The target is the transcriptional regulator MraZ from Zetaproteobacteria.

Target sequence: MFQGEFSNNMDEKGRVSIPAAFRDVLKSCHAEGDIIITRTPHYRCLVAYPIREWKRLQKRISTTQPSKELRAYKHIVFSSAQEFLPDRQGRVLLSPALRDYASLVRNAQFVGDGETFQIWDKEAWSKQLEASLELAQDFELGL

Starting nanobody, numbered sequentially rather than by an antibody scheme: QVQLQESGGGLVQPGGSLRLSCAASGTIFSESQMGWYRQAPGKERELVASITADDYTEYAESVEGRFTISRDNVKNTLYLQMNSLKPEDTAMYYCRDYAAMSWGQGTQVTVSS

Backbone model:
């Protein structure tokens, strides 16, 4: 389970370290250290999937009723999806297309989201966190 | 559709050399991280070497100093120069294109006297 927020700087080539806490989660899942990184239609950020979670998403989509909304979702999520093998220092080299979508230049924020994690421009994340606080203030989780 | 075709395998004596090639047809080779994997009979497929789009390389400890991964983004071709080959290097060698999430069909390398 990916939890927490971590900042790492991206270099001018687009290389950025995955936080150690998230690398530990990848190792605990006993999968190869590979991850799939792609866009999400919900925010201008990236989502990173362990291989097992990516396969689960693919299966869920294959059993979902076709619609123009589902096709649009697939265009955003599947067409830019790329697998990455982090190096020994936990770094991945993000493609220009992925960086452009999320406006990633230097300061990246890694945000745990349970089975996946997100990669944001750090300032954009701060703004989103404020927006999320406003939406969540009156929400009660039905447990 | 990405296609990967390995070549350059064969039979070689210990201490010998081979150069593997992987020809890729696809639109994003120059932006893709690439790798060579190998699988000996009865063993799991293992990473041999990887190379990023900007030529950053890593090697398995068992091959470091003997093998060199390289790429030609004009020809869309990945290479593995294998020197000082040992019998334990005997395996089927596979090309991996990480961005396309694709495997080649493999090329056999056999090191024996």
């Amino acid at each position: 389970m990916f939890q927490g927020e971590f900042s790492n700087n991206m270099d001018e080539k687009g290389r950025v370290s995955i936080p150690a806490a998230f690398r530990d989660v990848l190792k605990s899942c006993h999968a190869e250290g590979d991850i799939i990184i792609t866009r999400t239609p919900h925010y201008r950020c990236l989502v990173a999937y362990p291989i097992r979670e990516w396969k689960r998403l693919q299966k869920r989509i294959s059993t979902t009723q076709p619609s123009k909304e589902l096709r649009a979702y697939k265009h955003i999520v599947f067409s830019s999806a790329q697998e990455f093998l982090p190096d020994r220092q936990g770094r991945v080299l993000l493609s220009p297309a992925l960086r452009d979508y999320a406006s990633l230049v230097r300061n990246a924020q890694f945000v745990g989201d349970g089975e996946t994690f997100q990669i944001w421009d750090k300032e954009a994340w701060s703004k989103q966190l404020e927006a999320s606080l406003e939406l969540a203030q009156d929400f009660e989780l039905g447990l | 559709q990405v296609q990967l075709q390995e070549s350059g395998g064969g039979l070689v004596q210990p201490g010998g050399s081979l150069r593997l090639s992987c020809a890729a047809s696809g639109t994003i080779f120059s932006e893709s991280q690439m790798g060579w994997y190998r699988q000996a009979p009865g063993k799991e497929r293992e990473l041999v070497a990887s190379i990023t789009a900007d030529d950053y390389t890593e090697y398995a400890e068992s091959v470091e100093g003997r093998f060199t991964i390289s790429r030609d983004n004009v020809k869309n071709t990945l290479y593995l120069q294998m020197n000082s080959l040992k019998p334990e290097d005997t395996a089927m060698y596979y090309c991996r294109d990480y961005a396309a999430m694709s495997w080649g069909q493999g090329t056999q390398v056999t090191v024996s006297s």

All structures and binding outcomes here are computed, and none has been measured.

Step 1. Binder Arg96, in CDR3, forms a salt bridge with target Glu83. Does p.Arg96Lys leave affinity intact?

Prediction: Affinity actually increases, and this variant becomes the working design. Lys96 bridges to both Glu83 and Asp34 of the target, so its compact charged tip may fit better between the two acids.

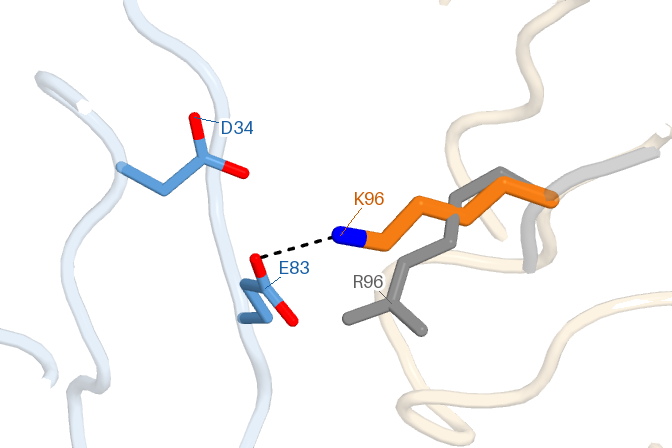
The p.Arg96Lys substitution, with the old side chain gray, the new one orange, and target Asp34 and Glu83 blue. The close-ups each come from a single predicted structure, whose polar contacts are dashed; the discussion ignores those that don't recur across predictions.

Step 2. In the binder's CDR2, Ser50 grazes target Leu85 and Ala53 grazes Leu93. Binder Glu58 lies against target Arg88 and the like-charged Asp87, and hydrogen-bonds to the Arg88 backbone. Should we worry that p.Ser50Asn + p.Ala53Ile + p.Glu58Met might wreck binding?

Prediction: Yes, binding worsens greatly, and the set is dropped. No reliable bound arrangement emerges, and no single substitution can be blamed.

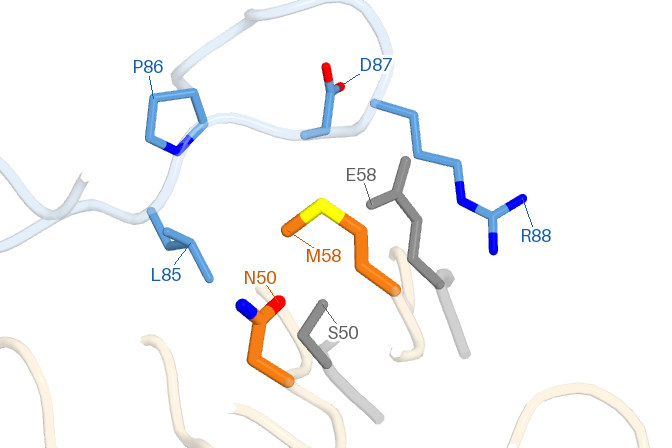
The p.Glu58Met and p.Ser50Asn substitutions beside target Leu85, Asp87 and Arg88.

Step 3. Also in CDR2, binder Ala53 brushes target Leu93, Tyr56 rests on Asp87, and the Tyr59 backbone hydrogen-bonds to Arg88. Is p.Ala53Leu + p.Tyr56Phe + p.Tyr59Met worse at binding than the working design?

Prediction: Yes, far worse, so it is discarded. The binder cannot be placed with confidence. Both this step and the previous one enlarge Ala53, but neither isolates that change.

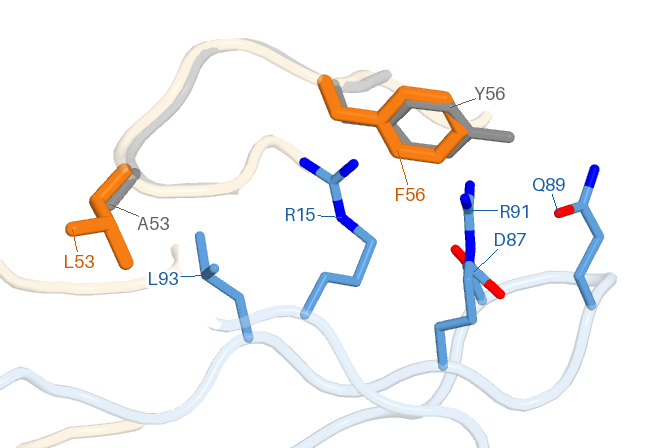
The p.Tyr56Phe and p.Ala53Leu substitutions near target Asp87, Arg91 and Leu93.

Step 4. Binder Thr52, in CDR2, only just reaches target Arg15 and Leu93. Is p.Thr52Met worth pursuing?

Prediction: Yes, it binds better and is kept. Met52 settles against Leu93, probably because a longer, flexible, nonpolar chain can cover that hydrophobic residue.

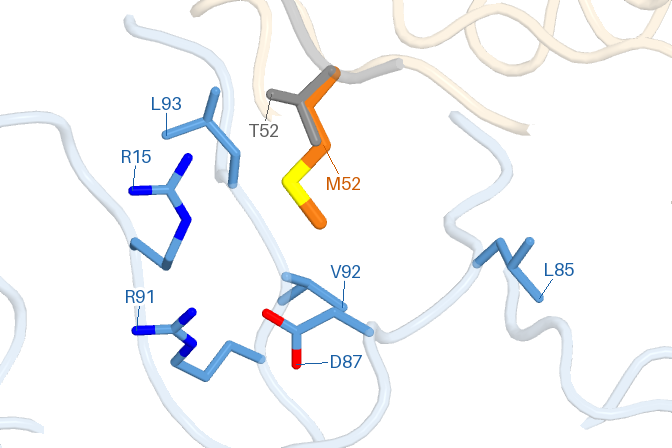
The p.Thr52Met site with target Arg15, Asp87 and Leu93.

Step 5. Binder Met101, in CDR3, sits against target Ile36 and Ala81. Where does p.Met101Trp land relative to the working design?

Prediction: Far below it, so Met101 stays. Trp101 keeps both contacts, adds target Trp54 and Gln82, and hydrogen-bonds to the Ala81 backbone, while binder Glu64 gains a salt bridge to target Arg88. These gains do not explain the result; the rigid ring may be hard to accommodate.

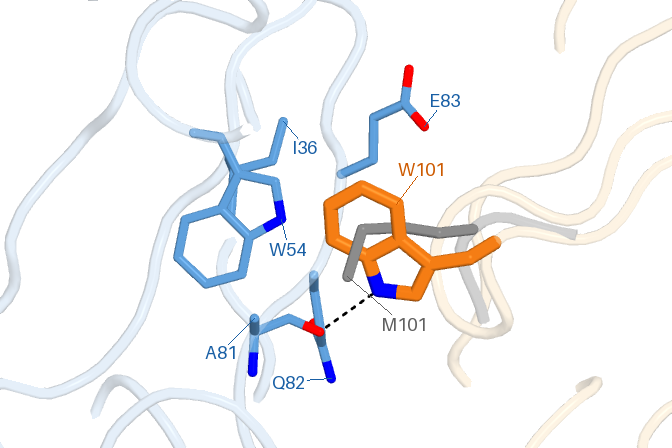
The p.Met101Trp site with target Ile36, Trp54, Ala81 and Gln82.

Step 6. Binder Tyr98, in CDR3, touches target Glu83 and Leu85 and shares a backbone-to-backbone hydrogen bond with Glu83. What is the binding verdict on p.Tyr98Ile?

Prediction: Favorable, with stronger binding, and Ile98 is carried forward. It contacts target Phe84 as well as Glu83 and Leu85. The backbone bond passes to binder Ala99, and Lys96 loses its bridge to target Asp34. A branched aliphatic side chain may sit more snugly along this target strand.

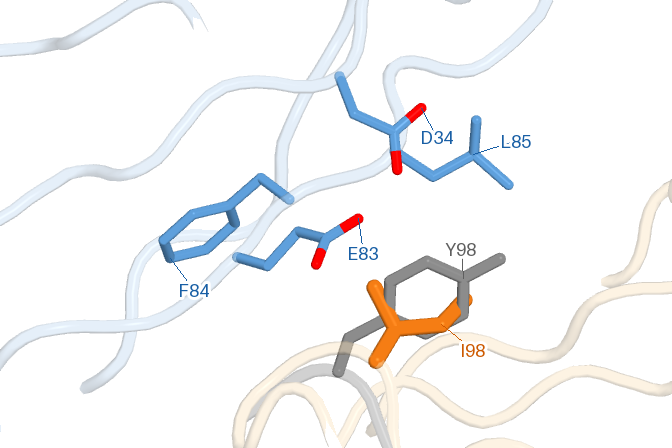
The p.Tyr98Ile site with target Asp34, Glu83, Phe84 and Leu85.

Step 7. Binder Met52 now lies against target Asp87 and Leu93. Does p.Met52Phe preserve affinity?

Prediction: No, affinity drops, and Met52 remains. Phe52 touches the same residues, but binder Ile98 loses contact with target Phe84. The stiffer ring may shift how the binder sits.

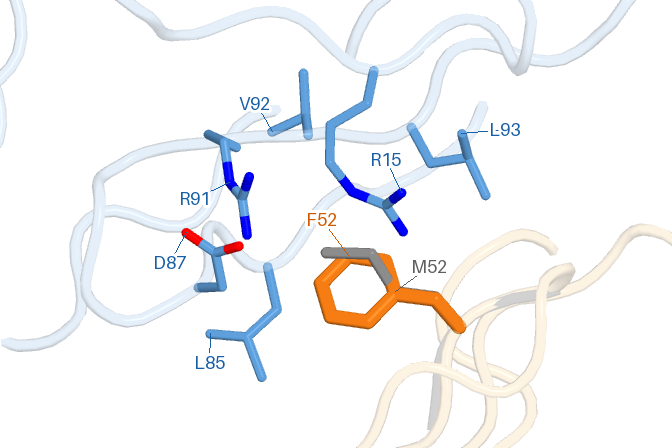
The p.Met52Phe site with target Leu85, Asp87 and Leu93.

Step 8. Binder Thr57 and Tyr59, in CDR2, currently make no lasting target contact. Ala99, in CDR3, touches target Gln82 and pairs its backbone with that of Glu83. Is there reason to fear for binding with p.Thr57Ala + p.Tyr59Asp + p.Ala99Thr?

Prediction: No, binding should improve, and all three join the working design. Ala57 stays uninvolved, Thr99 keeps the alanine's contacts, and the Asp59 backbone hydrogen-bonds to target Arg88. An acid near that arginine could help, as could threonine's preference for extended backbones, but the contributions cannot be separated.

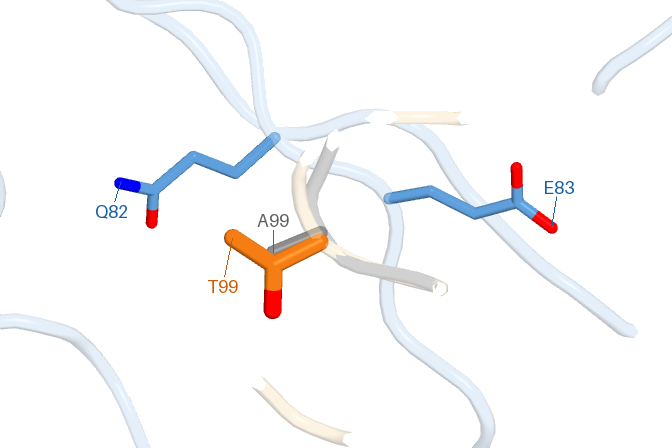
The p.Ala99Thr site with target Gln82 and Glu83.

Step 9. Binder Met101 now contacts target Ile36, Ala81, Gln82 and Glu83. Does p.Met101Ser bind worse than the working design?

Prediction: No, it is roughly equivalent, and Met101 is retained. Ser101 gives up the packing for a hydrogen bond to Glu83, which may offset the loss.

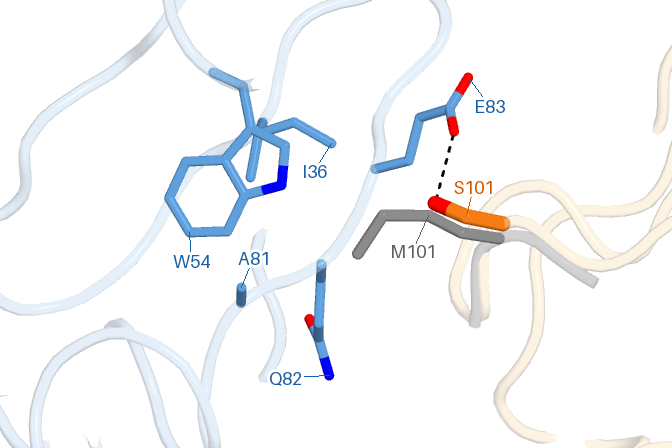
The p.Met101Ser site with target Ile36, Ala81, Gln82 and Glu83.

Step 10. Binder Lys96 holds a salt bridge with target Glu83. Is p.Lys96Thr worth taking further?

Prediction: No, it binds far worse, so Lys96 stays. Thr96 has no persistent target contact, presumably because a short, neutral side chain can neither reach the acid nor balance its charge.

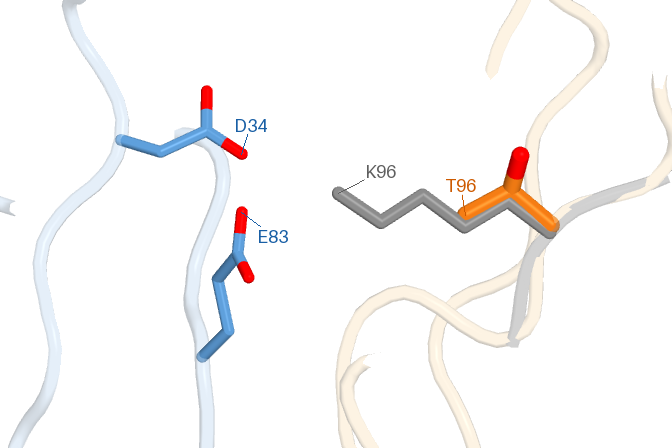
The p.Lys96Thr site with target Asp34 and Glu83.

Step 11. Binder Met101 still covers target Ile36 and Ala81 through Glu83. Where does p.Met101Tyr stand against the working design?

Prediction: Far below it, and it is set aside. Tyr101 keeps only the Glu83 contact. Alongside tryptophan and serine, this suggests that the site accepts small or flexible side chains more readily than bulky aromatics.

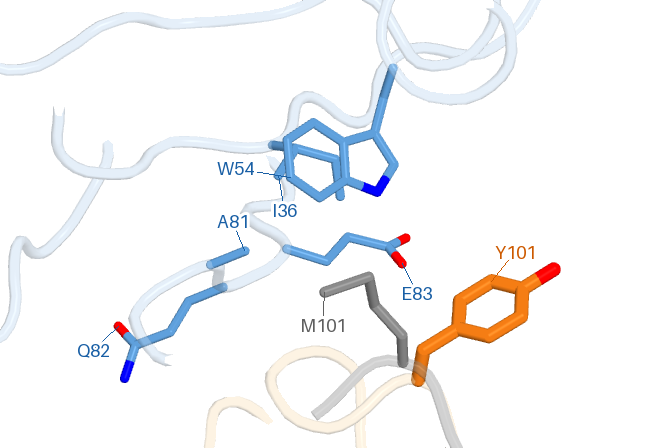
The p.Met101Tyr site with target Ile36, Ala81, Gln82 and Glu83.

Step 12. Binder Ile98 lies along target Glu83, Phe84 and Leu85. What is the verdict on the reversion p.Ile98Tyr?

Prediction: Unfavorable, with weaker binding, so Ile98 is kept. Tyr98 loses Phe84 and takes back the Glu83 backbone bond from binder Thr99. Binder Asp59 and Lys96 gain salt bridges to target Arg88 and Asp34 respectively, yet the fit along the strand seems to matter more.

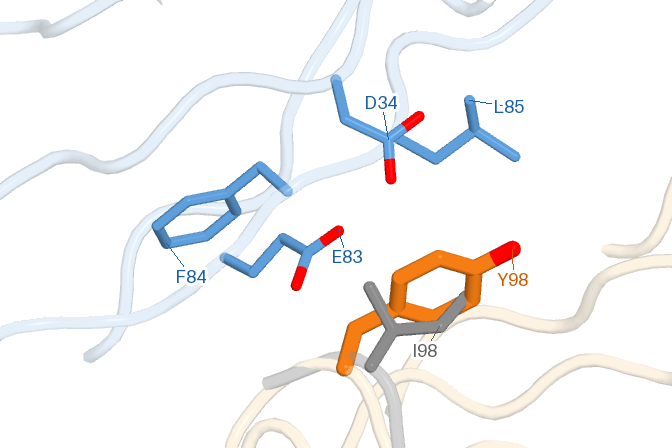
The p.Ile98Tyr site with target Asp34, Glu83, Phe84 and Leu85.

Step 13. Binder Gln33, in CDR1, leans on target Leu85 and hydrogen-bonds to its backbone. Does p.Gln33Tyr leave affinity intact?

Prediction: No, affinity falls sharply, and Gln33 stays. The modelled complex is too uncertain to assign contacts. Tyrosine may be too large here and unable to reproduce the amide's hydrogen bond.

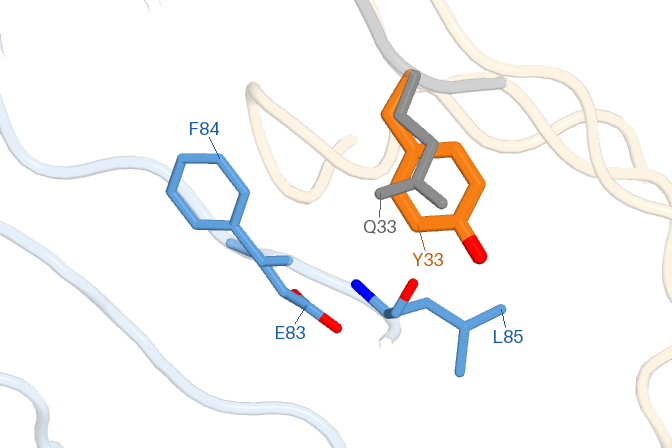
The p.Gln33Tyr variant laid onto the earlier design's pose, with target Glu83, Phe84 and Leu85.

Step 14. Binder Asp54, in CDR2, forms salt bridges with target Lys13 and Arg15 and rests against Lys13 and Leu93. Should we worry about p.Asp54Thr?

Prediction: Yes, binding is expected to weaken greatly, and Asp54 is retained. Thr54 touches only Leu93, which binder Met52 no longer contacts. Binder Asp59 gains a salt bridge to target Arg88, apparently too little to replace the lost charge pairing.

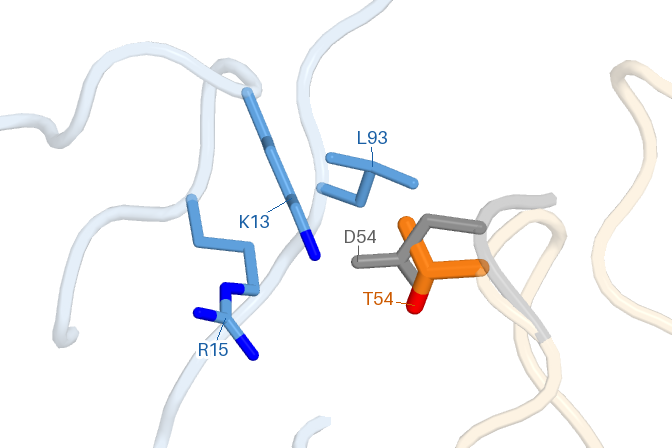
The p.Asp54Thr site with target Lys13, Arg15 and Leu93.

Step 15. Binder Asp54 still pairs with target Lys13 and Arg15. Is p.Asp54Arg worse at binding than the working design?

Prediction: Yes, far worse, and it is not adopted. Arg54 finds no stable partner, and binder Met52, Tyr56 and Asp59 lose their respective contacts with target Leu93, Asp87 and Arg88. Binder Glu61 now touches Arg88, and Lys96 regains target Asp34. Repulsion from the basic pair probably displaces CDR2.

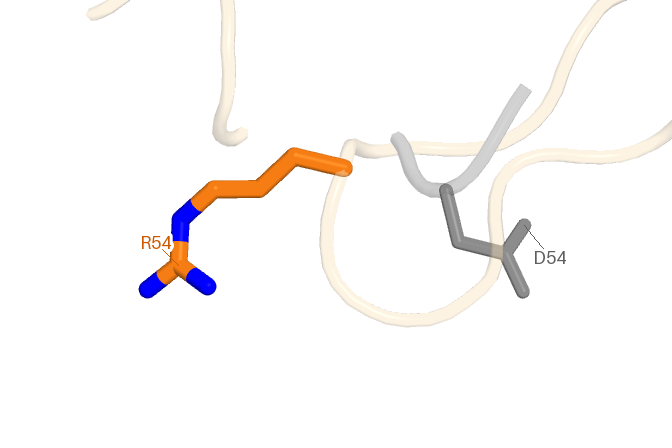
The p.Asp54Arg substitution, with the old binder laid onto the new pose and no target residue close enough to draw.

The best design overall comes from step 8 and carries p.Thr52Met + p.Thr57Ala + p.Tyr59Asp + p.Arg96Lys + p.Tyr98Ile + p.Ala99Thr. It is predicted to bind far better than the starting nanobody, with a confidently modelled interface.

Final sequence: QVQLQESGGGLVQPGGSLRLSCAASGTIFSESQMGWYRQAPGKERELVASIMADDYAEDAESVEGRFTISRDNVKNTLYLQMNSLKPEDTAMYYCKDITAMSWGQGTQVTVSS

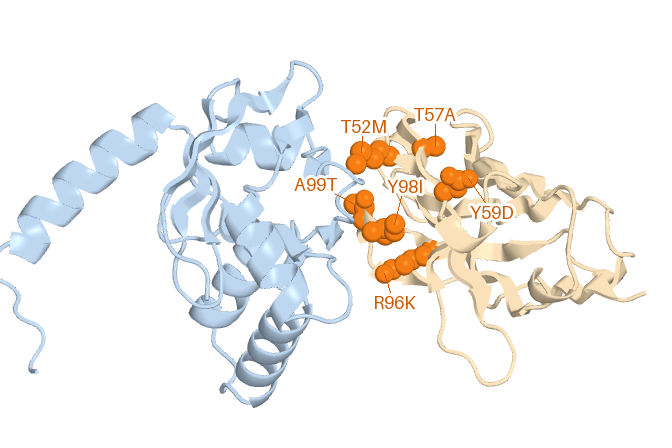
The whole final complex, with the target pale blue, the binder pale orange, and side chains that differ from the start as orange spheres.

The predictions favor a binder that follows the target strand around Gln82 to Phe84 and matches the charges nearby. That means an acid at binder position 54 for target Lys13 and Arg15, and lysine at 96 for Glu83. Along the strand, they favor a branched aliphatic residue at binder position 98, backbone pairing at 99, and glutamine at 33 for the adjoining Leu85 backbone. Flexible, nonpolar methionine suits position 52 against target Leu93, while 101 accepts methionine or serine. Binder Tyr56, Glu58 and Asp59 engage the target's Asp87 and Arg88 loop, and framework Leu47 touches Leu85, though none was varied alone.

The predictions argue against removing the charge at binder position 54 or 96, reversing it at 54, and introducing the aromatic residues tried at 33, 52, 98 and 101. Enlarging Ala53 is suspect, but was only tried in combination. Extra contacts alone do not guarantee stronger predicted binding.